Target, a flavin reductase-like domain-containing protein from Actinomycetes: MDEMPNLGDLELISDPADALRNVFRRHASGVAVITLLTEAGDPAGFTATSVTSLGTNPPLVSFNVARGASSFSSLEKCGYVAIHTLGEDDLALAQQMAGAAENRFKADNWVRAIHDLAVFPQASSILIGRIRQVISVEANAVVIVDVEQALLGEEKAGLLYLQRSYRSTGEVLAQNS

Starting design, a 69-residue minibinder: SESFIYDGPNNFPDYEPEEIYEGAKAHYEEVKAAGDDSESAKEIIEGLEETIKLAEEDMERKRQREQQQ

Structure prediction before any mutation:
Amino acid sequence: MDEMPNLGDLELISDPADALRNVFRRHASGVAVITLLTEAGDPAGFTATSVTSLGTNPPLVSFNVARGASSFSSLEKCGYVAIHTLGEDDLALAQQMAGAAENRFKADNWVRAIHDLAVFPQASSILIGRIRQVISVEANAVVIVDVEQALLGEEKAGLLYLQRSYRSTGEVLAQNS
Amino acid sequence: SESFIYDGPNNFPDYEPEEIYEGAKAHYEEVKAAGDDSESAKEIIEGLEETIKLAEEDMERKRQREQQQ
Repeated sequence: MDEMPNLGDLELISDPADALRNVFRRHASGVAVITLLTEAGDPAGFTATSVTSLGTNPPLVSFNVARGASSFSSLEKCGYVAIHTLGEDDLALAQQMAGAAENRFKADNWVRAIHDLAVFPQASSILIGRIRQVISVEANAVVIVDVEQALLGEEKAGLLYLQRSYRSTGEVLAQNS
Repeated sequence: SESFIYDGPNNFPDYEPEEIYEGAKAHYEEVKAAGDDSESAKEIIEGLEETIKLAEEDMERKRQREQQQ
């Protein structure tokens, strides 16, 4: 007699990489654009889906990056960053900043602002911070950011990444408090 | 559809290993062609080489699983 629990319709995926990919296809993420400066003072940035809060006392956020990303060496300088929350009408911006690095700042949709950072004024919000630490783990890193201040734009439905596609938020299902 | 060239394959963890391989390989060739000898460029190349290797291993495991079905 087996001691196996009844898992119903659950499917086992035993390969760790395959398990990760399949699970994250079902994991809705907010879409952000992160900007910073290179050592030469030029704008750099990329689209990210891994931004998360890490506490409020002190106020910290984190995001992940591959060590092979074009911005990695600039991130290691531990300078200032701008983390842009994208709304549903910012799909083109998300795609722009996920595209080829040499094309990311060719459009006329950004300005130099706080700490000489490139900022996209269309964003729903912009969190300004300074990198505290870059923690390398194999081919990747976790970037820890001390929050400094924020610029709030127009509140709008968020841009999500889910099922390998971009989506808007749906209807409110419940209000907390 | 518009081309989506990511620059940090682990920001989109739901990509298949073939997609990661192609993206990382293209980025690697671009960085190598630039000829930058700085320590920063060497670190980027190192990370891309590791990403490519892991993607190749993933592709091989995927092929073996599919042949066993």

The binder consisted of an N-terminal loop followed by two helices. In the starting model, the loop lay across target strand residue A48 and the neighbouring T49 and S50, reaching target S70 and R104 at one end and F24 and R25 at the other. Helix 1 met target R21 and R164, while helix 2 ran past target G68 and A139 toward the acidic D15 and D18. All structures and binding outcomes described here came from computation, not measurement.

## Mutant 1: N10->Q/P13->A

N10->Q/P13->A was predicted to bind better than the starting design and became the parent sequence. Both mutations lay in the binder's loop. N10 had hydrogen-bonded to target N140, whereas the longer Q10 only grazed target T49. A13 packed against target F24, as the proline had. Binder F12 traded target T49 and Y161 for A66. These contacts did not explain the gain, though removing a proline may have let the loop settle differently.

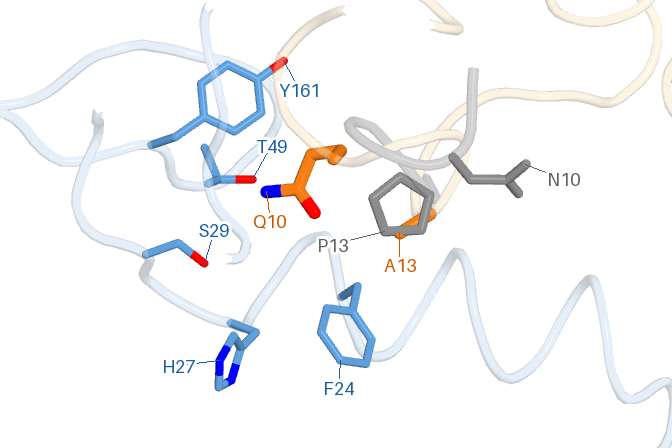
N10->Q/P13->A near target F24, T49 and Y161, with the old binder laid onto the new pose (old side chains gray, new ones orange, target residues blue). These views use one predicted model apiece and draw its polar contacts as dashes; the description keeps to bonds found in a majority of the models.

## Mutant 2: I5->S/I44->N

Predicted binding improved with I5->S/I44->N, and both mutations were carried forward. On helix 2, I44 had packed against target G68 and S70. N44 still touched G68 and added hydrogen bonds to the backbone of target R67 and A69, suggesting that this loop suited a polar partner. In the binder's loop, S5 brushed target A98, where I5 had made no steady contact. The two contributions were not separated.

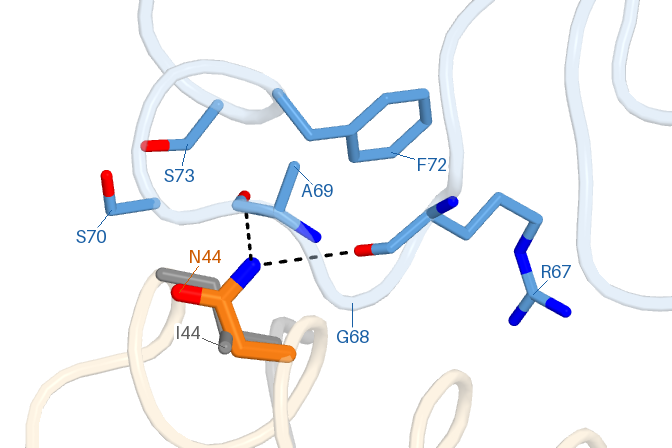
I44->N beside target R67, G68, A69 and S70.

## Mutant 3: S5->M/D58->G

S5->M/D58->G was predicted to bind far worse than the parent sequence. M5 packed on target A69 instead of brushing A98. On helix 2, G58 gave up the aspartate's salt bridge to target R21, and binder P17 also lost contact with that arginine. Glycine tends to destabilize helices, which may have added to the cost.

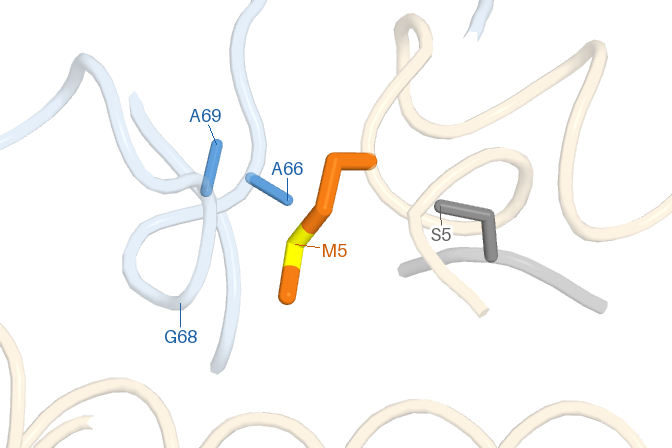
S5->M near target A66, G68 and A69, with the old binder laid onto the new pose.

## Mutant 4: T51->F

The helix 2 mutation T51->F gave a binder predicted to bind far worse. The ring packed on target A139, which the threonine had hardly reached. However, binder D7 lost its salt bridge to target R104, and Q10, by now seated against the target strand, lost its contacts with F46 and T47. The added bulk probably disturbed the loop's fit.

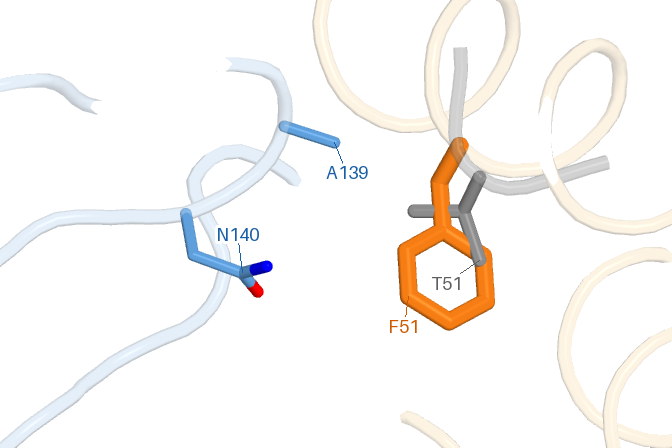
T51->F beside target A139 and N140.

## Mutant 5: F12->I/E16->G

With F12->I/E16->G, predicted binding was far worse, and the complex could not be modelled with confidence. Of these two loop residues, F12 had no steady target contact in this parent sequence, whereas E16 bridged target R21 and R25. Removing an acid from between two arginines was the likelier cause, although it was not tested alone.

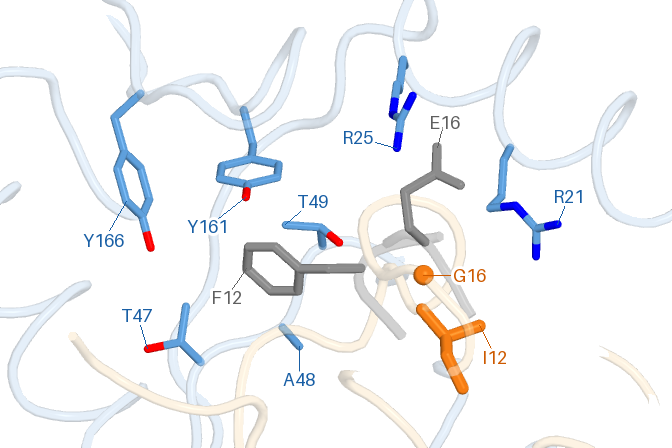
F12->I/E16->G with target R21, R25, T47, A48, T49 and Y161.

## Mutant 6: P9->Y/I20->Q/E50->K

P9->Y/I20->Q/E50->K was predicted to bind better and replaced the parent sequence. On helix 2, E50 had paired with target R67 but sat close to the like-charged E138. K50 reversed this arrangement, bridging E138 while lying near R67. Y9 kept the proline's packing on target A98, and neighbouring binder G8 gained a backbone hydrogen bond with target T47, perhaps because the loop was less constrained. Position 20, on helix 1, made no steady target contact before or after. No single mutation could be credited.

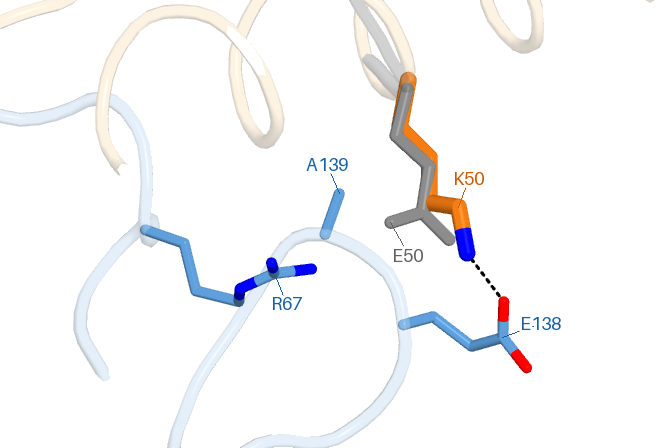
E50->K with target R67, E138 and A139.

## Mutant 7: N44->F/R61->I

The helix 2 pair N44->F/R61->I was predicted to bind far worse. F44 packed on target A69 and S70 but could not make the asparagine's hydrogen bonds to the target backbone. I61 scarcely reached target D15, with which the arginine had formed a salt bridge. Hydrophobic side chains appeared to be poor substitutes at one or both sites.

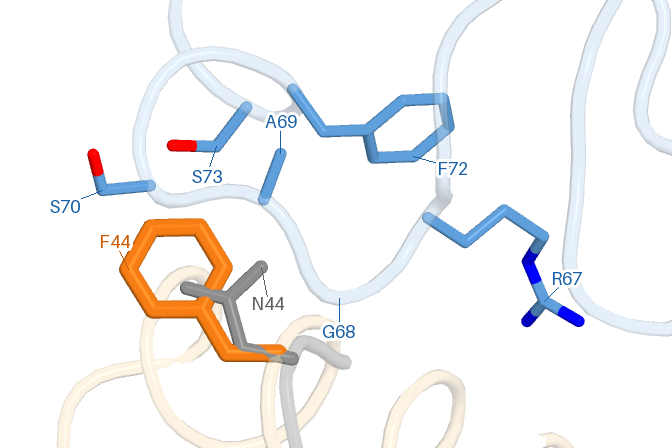
N44->F against target R67, G68, A69 and S70.

## Mutant 8: F12->H

F12->H left predicted binding about the same, and the parent sequence was kept. In this parent, F12 packed on target T47, A48, T49 and Y161, whereas H12 made no steady contact. Binder Y9 picked up contacts with target T47 and Y161, possibly compensating for the loss.

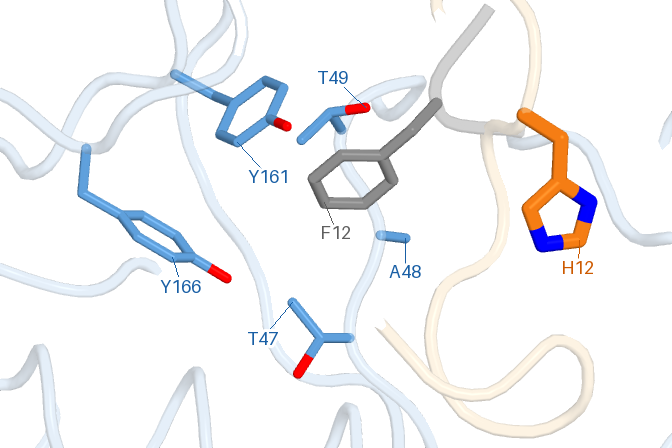
F12->H near target T47, A48, T49 and Y161.

## Mutant 9: Y9->W/L48->H/R65->N

The triple mutant Y9->W/L48->H/R65->N was predicted to bind worse. The larger W9 extended from target A98 to T47, T49 and Y161, and H48 on helix 2 added a hydrogen bond to the backbone of target G68. Further along that helix, N65 lost the arginine's salt bridges to target D15 and D18, while binder Y6 and D7 lost packing on target G68 and S70, respectively. These losses may have outweighed the new contacts.

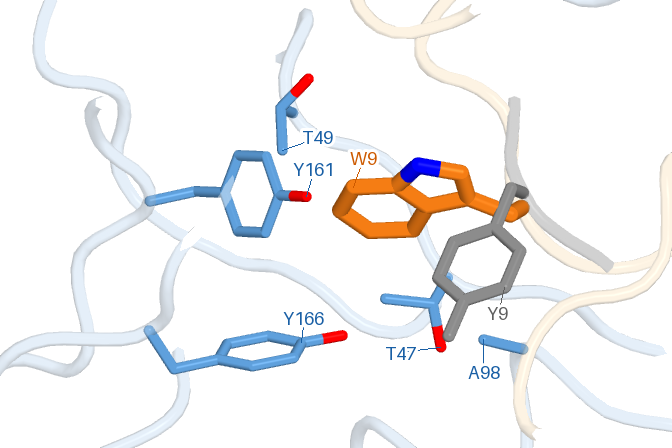
Y9->W with target T47, T49, A98 and Y161.

## Mutant 10: D7->I

On its own, D7->I made predicted binding far worse. The loop aspartate had hydrogen-bonded to both the side chain and backbone of target S70 and formed a salt bridge with R104. Isoleucine could do neither and only grazed target T47 and R104. The binder shifted, with Y9 leaving target A98 and Q10 leaving F46 and T47, suggesting that D7 anchored this stretch of loop.

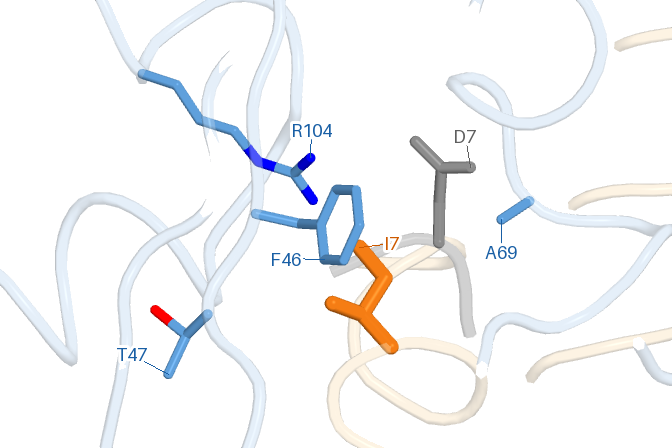
D7->I near target F46, T47, A69 and R104, with the old binder laid onto the new pose.

## Mutant 11: A13->E/D58->E

A13->E/D58->E was predicted to bind worse than the parent sequence. E13 still packed on target F24 but placed a charge against a hydrophobic ring. E58 retained the salt bridge to target R21, remained near the like-charged D15 and added packing on A17. Binder P17, R61 and R65 lost packing on target R21, D15 and D18, respectively, so the longer acid may have displaced its neighbours.

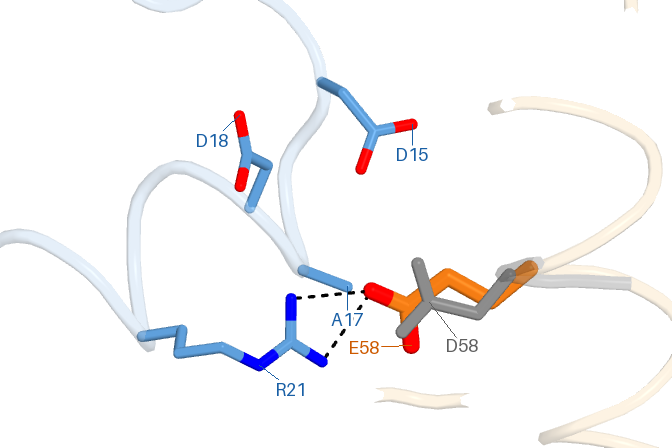
D58->E with target D15, A17, D18 and R21.

## Mutant 12: E2->P

E2->P, near the binder's N-terminus, was predicted to bind better and was retained in the parent sequence. E2 had only brushed target Q95, and P2 made no steady contact. The one new feature elsewhere, binder E30 lying near target E102, paired like charges. The contacts therefore offered no explanation, although proline may have stiffened the terminus.

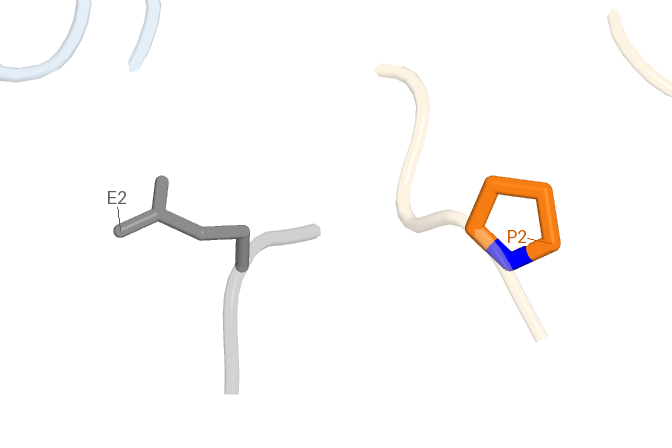
E2->P, with the old binder laid onto the new pose and no target residue close enough to be drawn.

## Mutant 13: E19->K/K50->Q/D58->N

For E19->K/K50->Q/D58->N, predicted binding was far worse, and no reliable placement on the target emerged. In the parent sequence, E19 on helix 1 had paired with target R164, while K50 and D58 on helix 2 had paired with target E138 and R21. Reversing the first charge and neutralizing the others probably removed too much electrostatic complementarity.

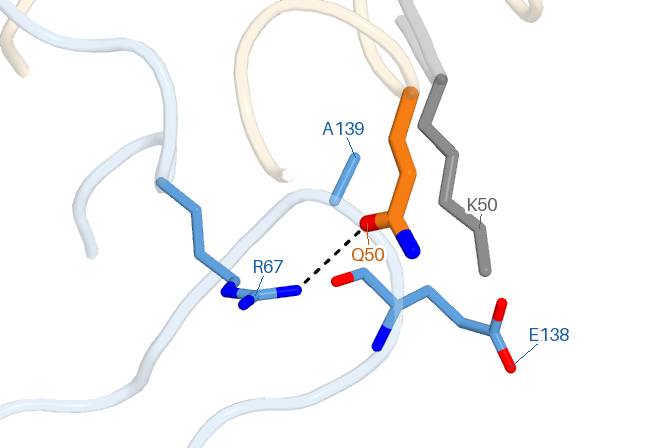
K50->Q near target R67, E138 and A139.

## Mutant 14: G8->F/N11->F/F12->Y

The loop mutant G8->F/N11->F/F12->Y was predicted to bind far worse. F8 packed on target T47, T49, A98 and Y161, occupying much of the surface F12 had covered, but lost the glycine's backbone hydrogen bond with T47. N11 had hydrogen-bonded to target T49 and N64, whereas neither F11 nor Y12 held a steady contact. The bulkier loop apparently could not follow the target strand as closely.

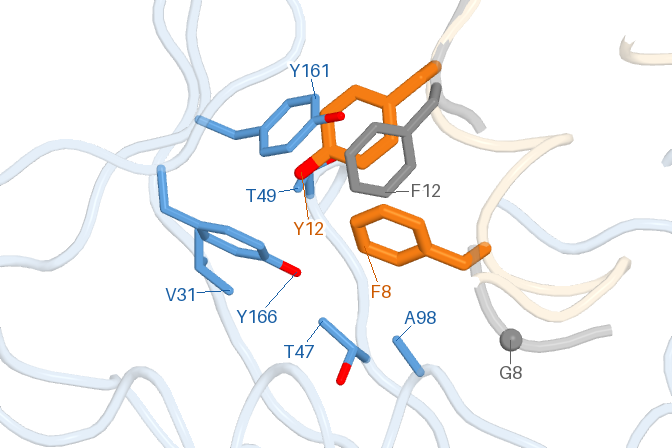
G8->F/F12->Y near target T47, T49, A98 and Y161, with the old binder laid onto the new pose.

## Mutant 15: F12->Y/A13->V

Predicted binding was worse with F12->Y/A13->V. Y12 lost the phenylalanine's packing on target T47, A48, T49 and Y161, while V13 reached target L20 as well as F24. Binder N11 lost its contacts with target T49 and N64. Because H12 had shed the same packing without a predicted penalty, the branched valine or the displacement of N11 may have mattered more.

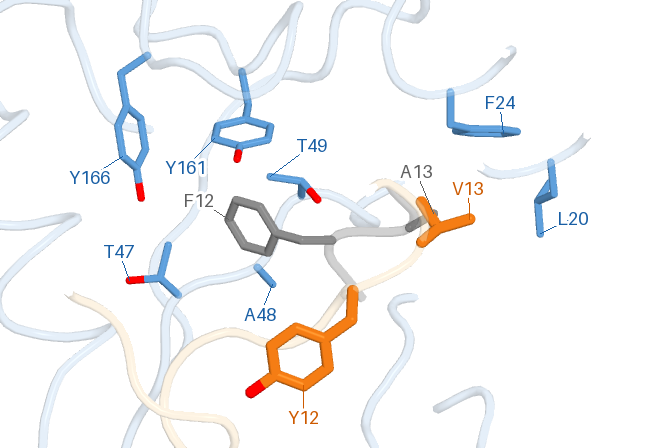
F12->Y/A13->V with target L20, F24, T47, A48, T49 and Y161.

## Mutant 16: D7->Y/P17->I

D7->Y/P17->I was predicted to bind far worse and yielded no trustworthy model of the complex. The mutations removed the aspartate that engaged target S70 and R104 and the helix 1 proline that packed on target R21. Given the result for D7->I, loss of the aspartate could have been sufficient.

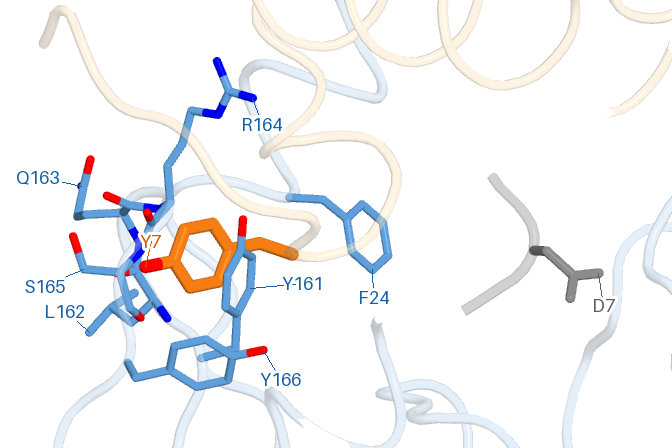
D7->Y near target F24, Y161, R164 and Y166, with the mutant laid onto the earlier design's pose.

## Mutant 17: G8->S

G8->S was predicted to bind worse than the parent sequence. S8 packed on target A98, but the glycine's backbone hydrogen bond with target T47 disappeared. Binder Y9 lost A98, and Q10 lost target F46 and T47. As with F8, a side chain here seemed to keep the loop from pairing with the target strand.

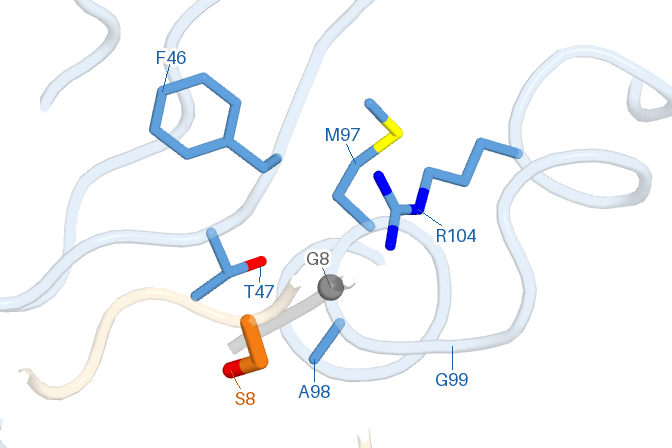
G8->S with target F46, T47, A98 and R104.

## Best design and target preferences

Mutant 12 was the best design overall and was predicted to bind far better than the start, with a confidently modelled interface. It carried E2->P/I5->S/P9->Y/N10->Q/P13->A/I20->Q/I44->N/E50->K.

Final sequence: SPSFSYDGYQNFADYEPEEQYEGAKAHYEEVKAAGDDSESAKENIEGLEKTIKLAEEDMERKRQREQQQ

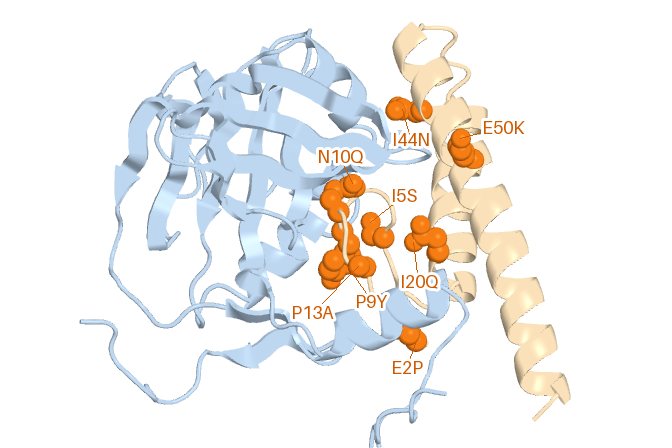
The final complex, with the target pale blue, the binder pale orange and side chains that differ from the start shown as orange spheres.

The predictions favored a binder loop lying close along the target strand, with G8 and Q10 making backbone hydrogen bonds to target T47 and N11 engaging target T49 and N64. Single mutations gave the clearest support to an acid at binder position 7, facing target S70 and R104, and to glycine at position 8. Binder Y9, F12 and the small A13 supplied packing on target A98, Y161 and F24, respectively, although position 12 tolerated histidine.

Evidence from combined mutations favored a small amide at binder position 44, for the backbone of target R67 and A69, and complementary charges around the site. These were acids at binder positions 16, 19 and 58 for target R21, R25 and R164, lysine at 50 for target E138, and arginines at 61 and 65 for target D15 and D18. The predictions disfavored exchanging these polar partners for hydrophobic or uncharged residues, or adding bulk at binder positions 8 and 51. New packing generally failed to improve predicted binding when it cost existing hydrogen bonds or salt bridges.